The starting design is an 88-residue minibinder that sits against the strands of a polymer-forming cytoskeletal protein from Thermodesulfobacteriales. Nothing here has been assayed: all structures and effects on binding are model predictions.

Target sequence: MIFKRGGPEDINGYIGSGLKLEGKLSFPGKVRFEGEMQGELRGDFLIIGEKGRIVGEVEAKEIICAGEIEGRLRCQNLCLRKTARIRGEIFTDKLAVEEGARIEGQIKAVEEVQTPPLTGVKGAA

Starting binder sequence: NSKPETYRVKLDLKLIDAPPGSAYIVFLTKKGIEAYELRAGERITLEVDVLPGDDPIIIGDPEDFFSKEERKEIKKLLKKNRKKAKKQ

Co-folded model of the target and the binder:
């Protein structure tokens, strides 16, 4: 018999609150993280809940964060919910920030230059 | 050819703290539900292919994710799996 979830989320992994972990976790797919971890967390789609706290490095294609991250965060798409607290460095291509989120540190967004001319030079191709 | 129906999960973890009896890794494979108990201070290294589906991989206390009825069923399945593993 296979259990069925009636929840609205279709996730592949869940790291529960109350756990304090240290080390490396590589988890493809969609993962909800609500624990506390020191080390490296890698994935495809990470949802970090309000109780989630990570110290170290977080890397994924997409991150939705409502919790705390201290250290280095690297992704393609980052969404910070109103309760998010980030300390350190953020490297992302796209960033969405809800009112209330806090970031302390540096953001290095790789902005695609749409058609901006070279500063102080001609705009020839 | 092999079906891309599994996810490769890699973990190299040390459990620093958790309430007693509240930390398990539970996942679904082609052979059924598998579980490992995490102990504080213990390091666990796993590399496992798991099925994507309705039942996620849980690291933590099943109580945080499953109802009382579902937890009873999980315990029954874990008990079966442990007996089967011991027979081997």

The binder's first strand pairs with the target backbone between K20 and S26, laying V9, L11, L13 and L15 against hydrophobic side chains. Its fifth strand pairs through I57 and I59 with target N12, Y14 and G16, while nearby loops and a helix meet the target's N-terminal segment. Residues belong to the binder unless marked as the target's. Each step is made from, and compared with, the best design so far, called the reference.

Following V9->D and I16->V, the binder is predicted to bind less tightly. In the reference, these first-strand residues rest on target F27 and on target K20 and E22, respectively. The variant cannot be placed reliably. A carboxylate beside an aromatic ring is a plausible cost, though shortening I16 may also contribute.

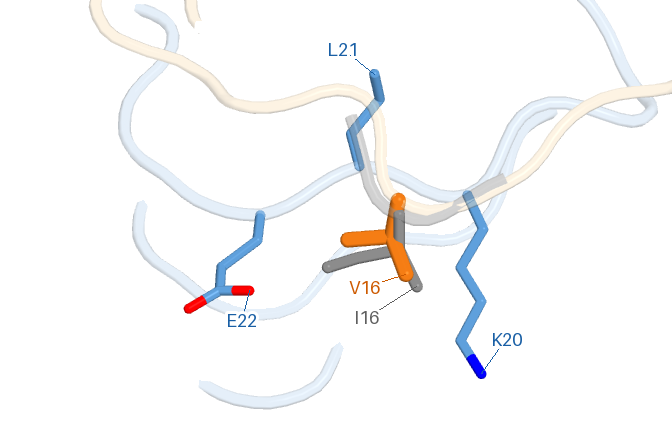
I16->V beside target K20, L21 and E22, with the old side chain gray, the new one orange and target residues blue. Each close-up shows one of several predicted models, with close polar atoms joined by dashes; the description keeps to bonds found in a majority of the models.

For K10->Q with L11->E, the computed result is weaker binding. K10 pairs with target S26 through its backbone, and L11 lies against target L25. The new contacts are uncertain, but glutamine can offer the same backbone bond, so suspicion falls on the charge at position 11.

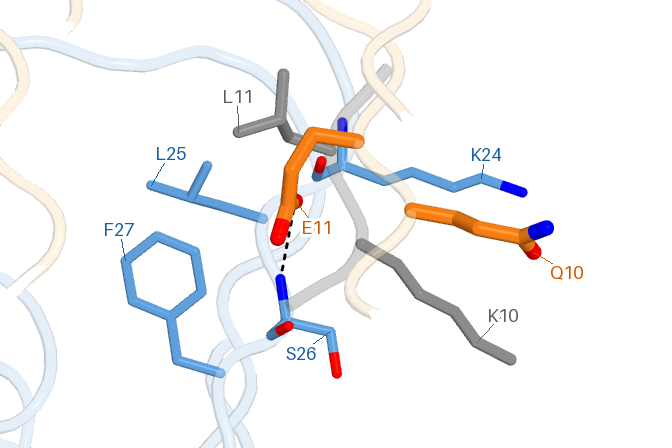
L11->E and K10->Q near target K24, L25, S26 and F27.

The predicted effect of L15->M with I57->R on binding is strongly negative. L15 originally touches target L21, and I57 covers target F27. No dependable arrangement emerges for the variant. Burying arginine is probably costly, although the two substitutions cannot be separated.

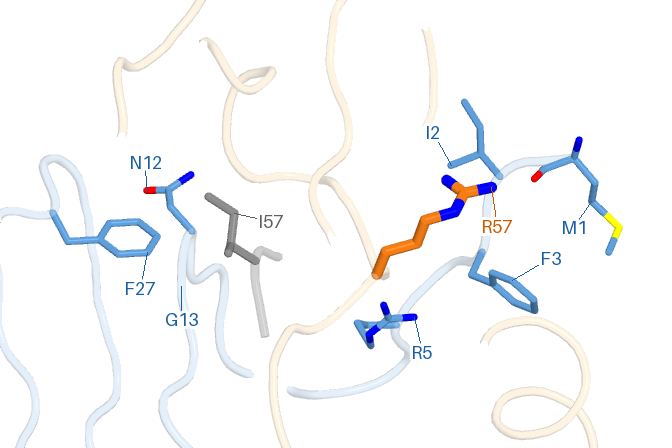
I57->R, with the variant overlaid on the reference pose, near target F3, R5, N12, G13 and F27.

Modeling suggests that, upon L11->K, the binder loses much of its affinity. Leucine's contact with target L25 gives way to a complex too uncertain to interpret. Since variants with either charge here fare badly, this position appears to need a nonpolar side chain.

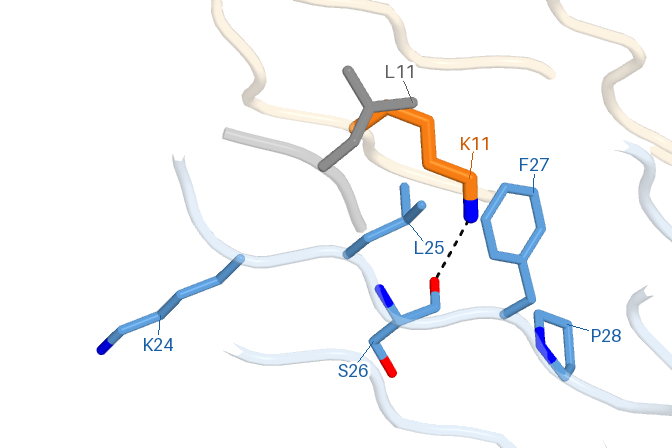
L11->K beside target K24 through P28.

With D12->E and D17->W, the binder is expected to bind about as tightly as the reference, which stays in place. The backbone bonds to target K24 and K20 persist, and tryptophan leans on target K20 as aspartate did. The extra bulk seems to add little.

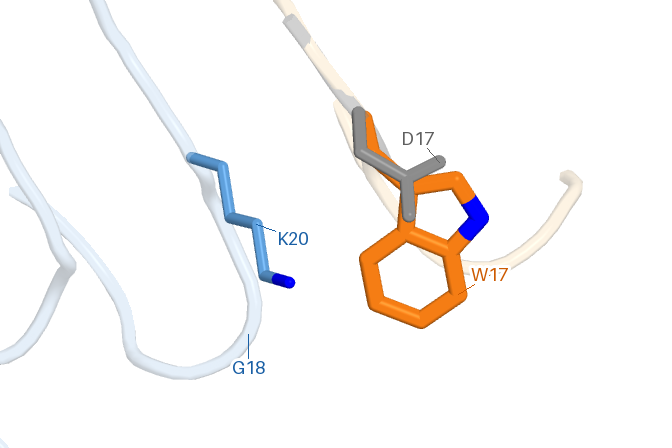
D17->W near target G18 and K20.

Computation for D17->S gives much tighter binding, and this variant becomes the reference. At the end of the first strand, serine keeps the backbone bond to target K20 but stops pressing against that residue. Elsewhere, R43 gains a salt bridge to target E22, while Y7 and F65 lose contact with target G29 and I11, respectively. Tryptophan also removed the charge, so small size may be what helps, but the contacts do not fully explain so large a gain.

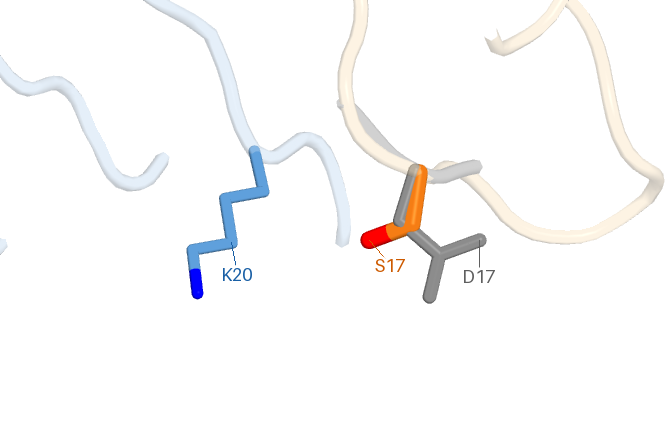
D17->S beside target K20.

The modeled effect of the loop substitutions D55->L and D64->E is positive, and both are carried forward. D55 only grazes target R5 in the reference, whereas leucine finds a nonpolar partner in target F3. D64 has no lasting contact, while the longer glutamate hydrogen bonds to target S17, albeit near the like charge of target E34. The R43 salt bridge disappears. Either substitution could supply the benefit.

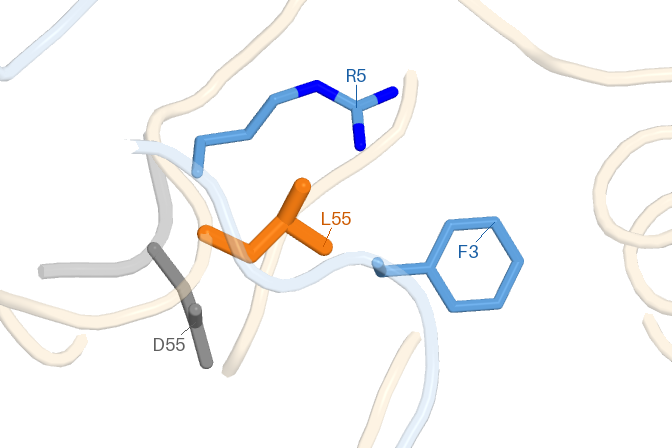
D55->L near target F3 and R5.

Upon L13->N and L15->F, the model suggests a large loss of affinity. Asparagine adds hydrogen bonds to the backbone of target G23 and K24 but gives up leucine's contact with target L25. Position 15 shifts from target L19 to target L21. The new polar bonds apparently cannot repay disturbed hydrophobic packing along the first strand.

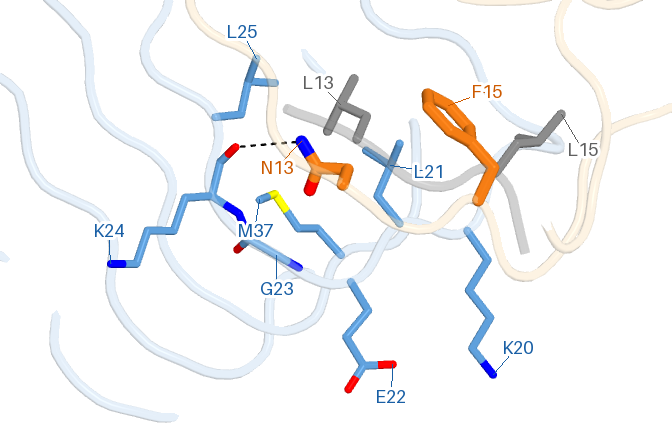
L13->N and L15->F against target K20 through L25 and M37.

Following L15->A and E73->D, the binder is predicted to bind far less tightly. Alanine loses target L19 and only brushes target K20 and L21. In the helix, the shorter aspartate trades target I2 and F3 for target M1. Both truncations plausibly leave nonpolar surface uncovered, even though P19 now reaches target L19.

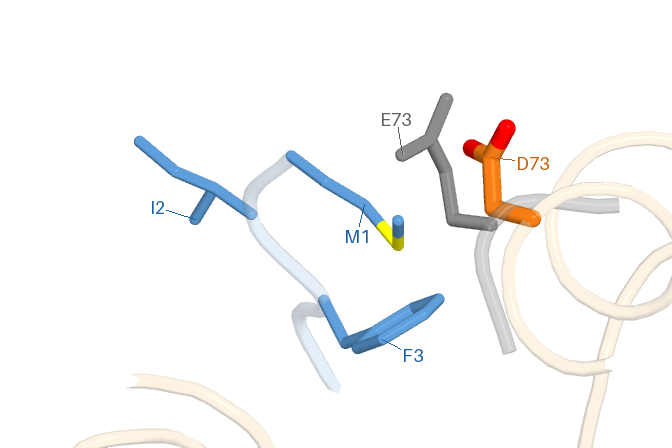
E73->D near target M1, I2 and F3.

The computed result for Y7->W with L78->A is tighter binding, making this the new reference. On the first strand, tryptophan gives up tyrosine's hydrogen bond to the target N12 backbone, but covers target G29 as well as target N12 and P28. E64 loses its bond to target S17. Helix position 78 has no steady contact before or after, so the broader ring is the likelier cause, though an indirect effect of alanine remains possible.

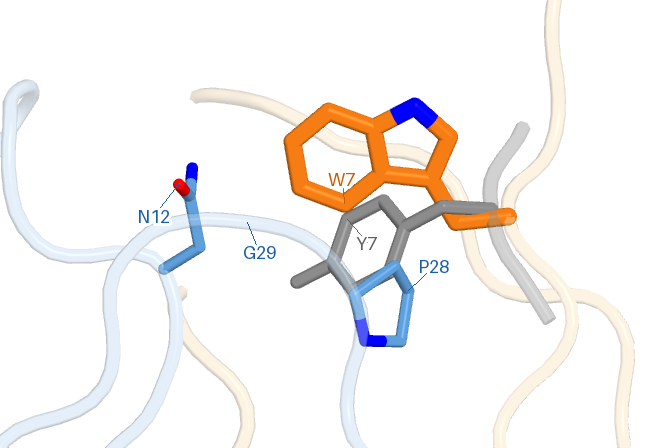
Y7->W beside target N12, P28 and G29.

The effect of K10->R with F66->I is predicted to be negative. Arginine preserves the backbone pairing with target S26. In the loop, F66 spans target F3 and R5, while isoleucine reaches only the former. P56 and I58 also lose target Y14, suggesting that the smaller side chain unsettles its neighborhood, though arginine may share responsibility.

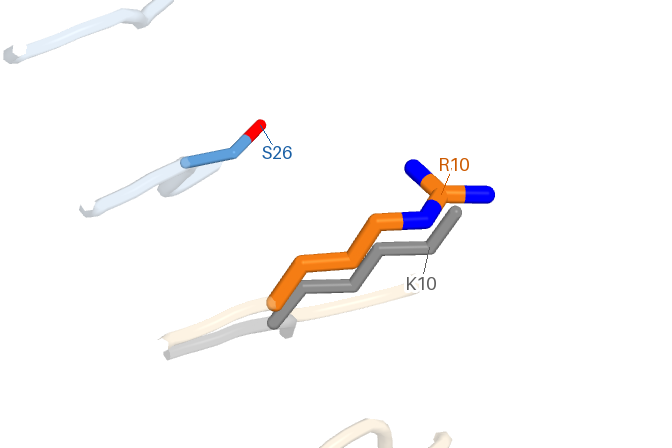
K10->R beside target S26.

Modeling indicates that the binder loses affinity upon I59->D and F65->N. I59 pairs with target Y14 and G16 and nestles against target I15 and F27; aspartate hardly engages the target. Asparagine keeps target Y14 but loses the contact with target G16 and the backbone bond to target R5. Polar groups seem poorly suited to this patch.

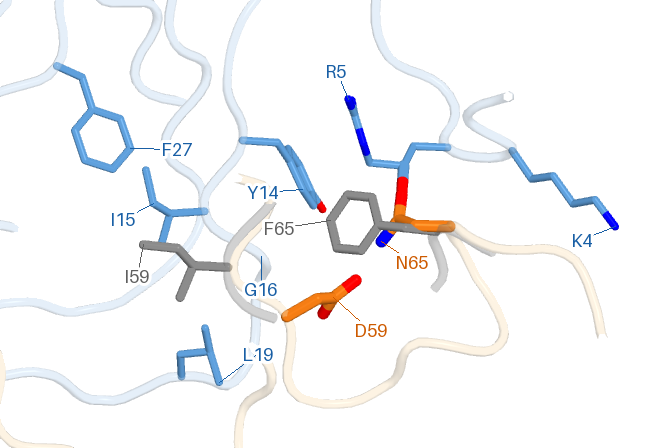
I59->D and F65->N near target R5, Y14, I15, G16 and F27.

After F65->Y and E69->D, the binder is expected to bind about as tightly as the reference, and neither is kept. Tyrosine retains the bond to target R5 and the contact with target Y14, though not with target G16, so either ring seems serviceable. Helix position 69 loses only a glancing touch on target I2.

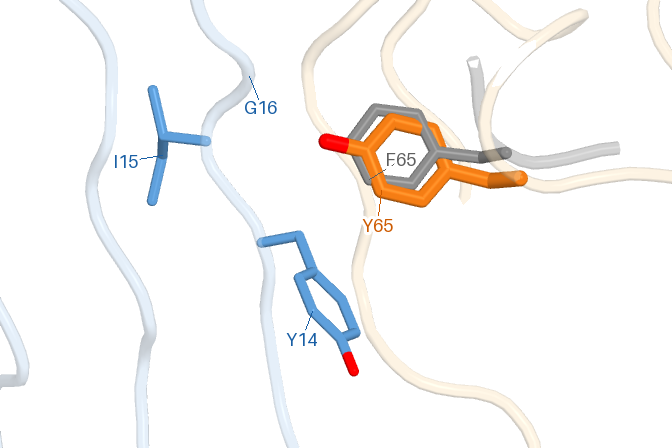
F65->Y beside target Y14, I15 and G16.

For E70->Q, computed binding is essentially unaltered, and the reference stands. This helix residue still lies on target F3 but loses its salt bridge to target R5, which F65 and F66 also release. Those interactions may be worth little overall, as is common where water competes for a charge.

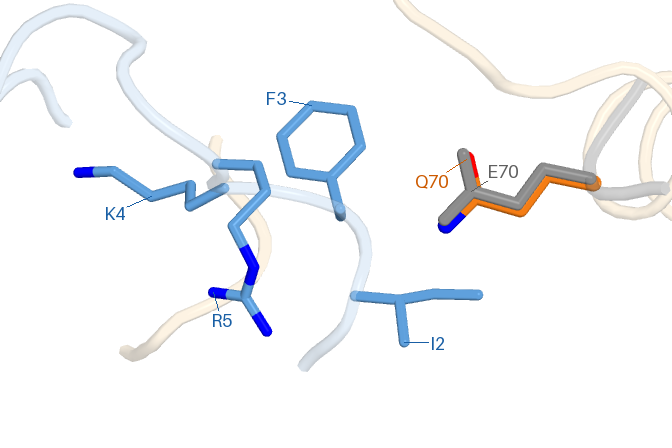
E70->Q near target I2, F3, K4 and R5.

The predicted effect of E69->R is neutral, so glutamate stays. It scarcely reaches target I2, and arginine makes no persistent contact. The charge reversal is probably tolerated because it lies at the fringe of the interface.

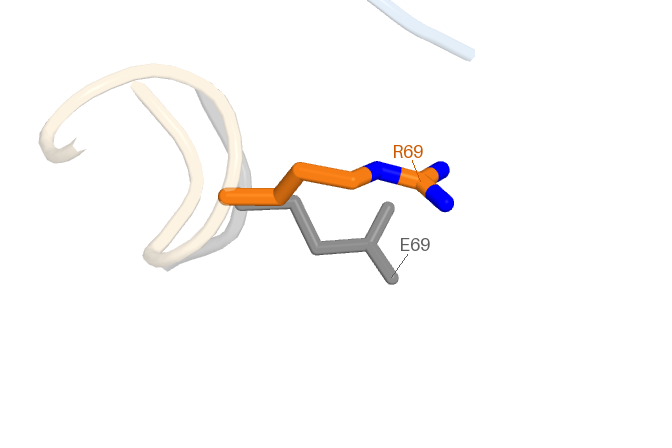
E69->R, with no target residue close enough to draw.

Upon K14->W and I59->M, the binder loses affinity in the model. Tryptophan keeps the backbone bond to target E22 and adds no packing. Methionine preserves the strand pairing and the contact with target I15, but exchanges target F27 for target L19. Branched isoleucine may fit better than flexible methionine, although the step does not isolate it.

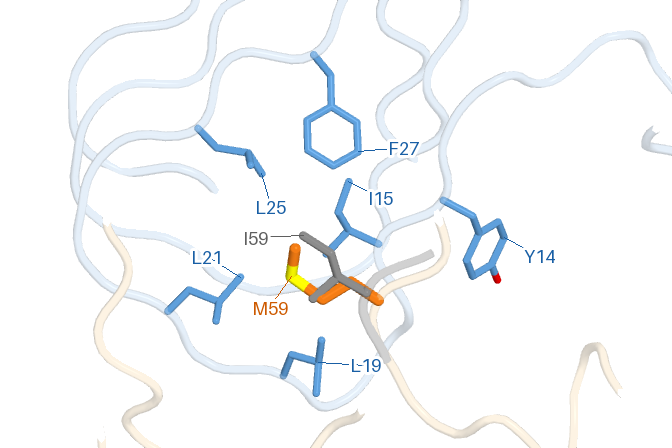
I59->M among target Y14, I15, L19, L21, L25 and F27.

Following I33->L and I57->F, the binder is predicted to bind about as tightly as the reference, which is retained. Position 33, on the third strand, lets go of target M1 and F3. Phenylalanine keeps the backbone pairing while moving from target F27 to target G13 and L25, and G53 and L55 gain backbone bonds to the target. Gains and losses may roughly cancel.

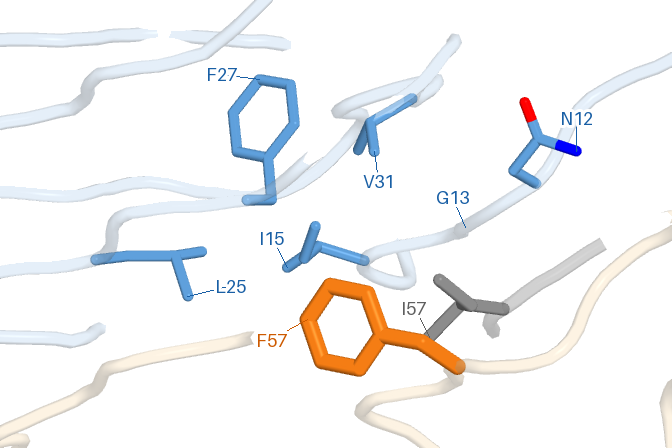
I57->F near target N12, G13, I15, L25, F27 and V31.

The best design overall carries Y7->W, D17->S, D55->L, D64->E and L78->A. It is predicted to bind much more tightly than the start, with a confidently modeled interface.

Its sequence: NSKPETWRVKLDLKLISAPPGSAYIVFLTKKGIEAYELRAGERITLEVDVLPGDLPIIIGDPEEFFSKEERKEIKKLAKKNRKKAKKQ

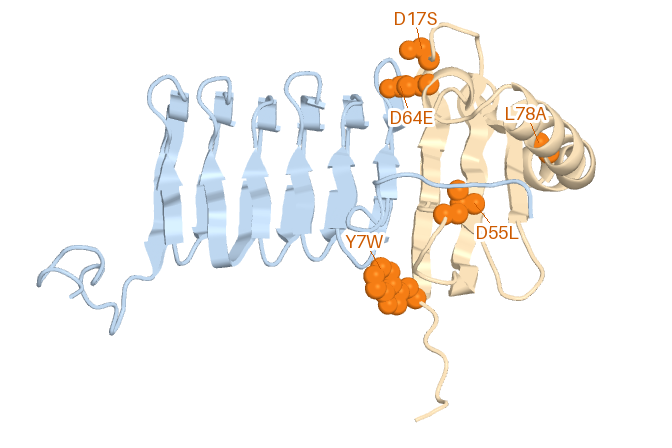
The final complex, with the target pale blue, the binder pale orange and side chains that differ from the start as orange spheres.

Against this target, the predictions favor two paired strands backed by hydrophobic side chains: V9, L11, L13 and L15 on the first, and I57 and I59 on the fifth, around target I15, L19, L21, L25 and F27. The evidence is most direct for leucine at 11 and a small serine at 17, since the other core positions change only in pairs. Those pairs favor a broad aromatic at 7, leucine at 55 with glutamate at 64, and aromatic rings at 65 and 66 over target Y14 and F3. Charge at 69 and 70 appears to matter little. The changes to avoid are charged or polar side chains on the strands' hydrophobic face and, less certainly, trimming L15 or F66 or replacing I59 with methionine.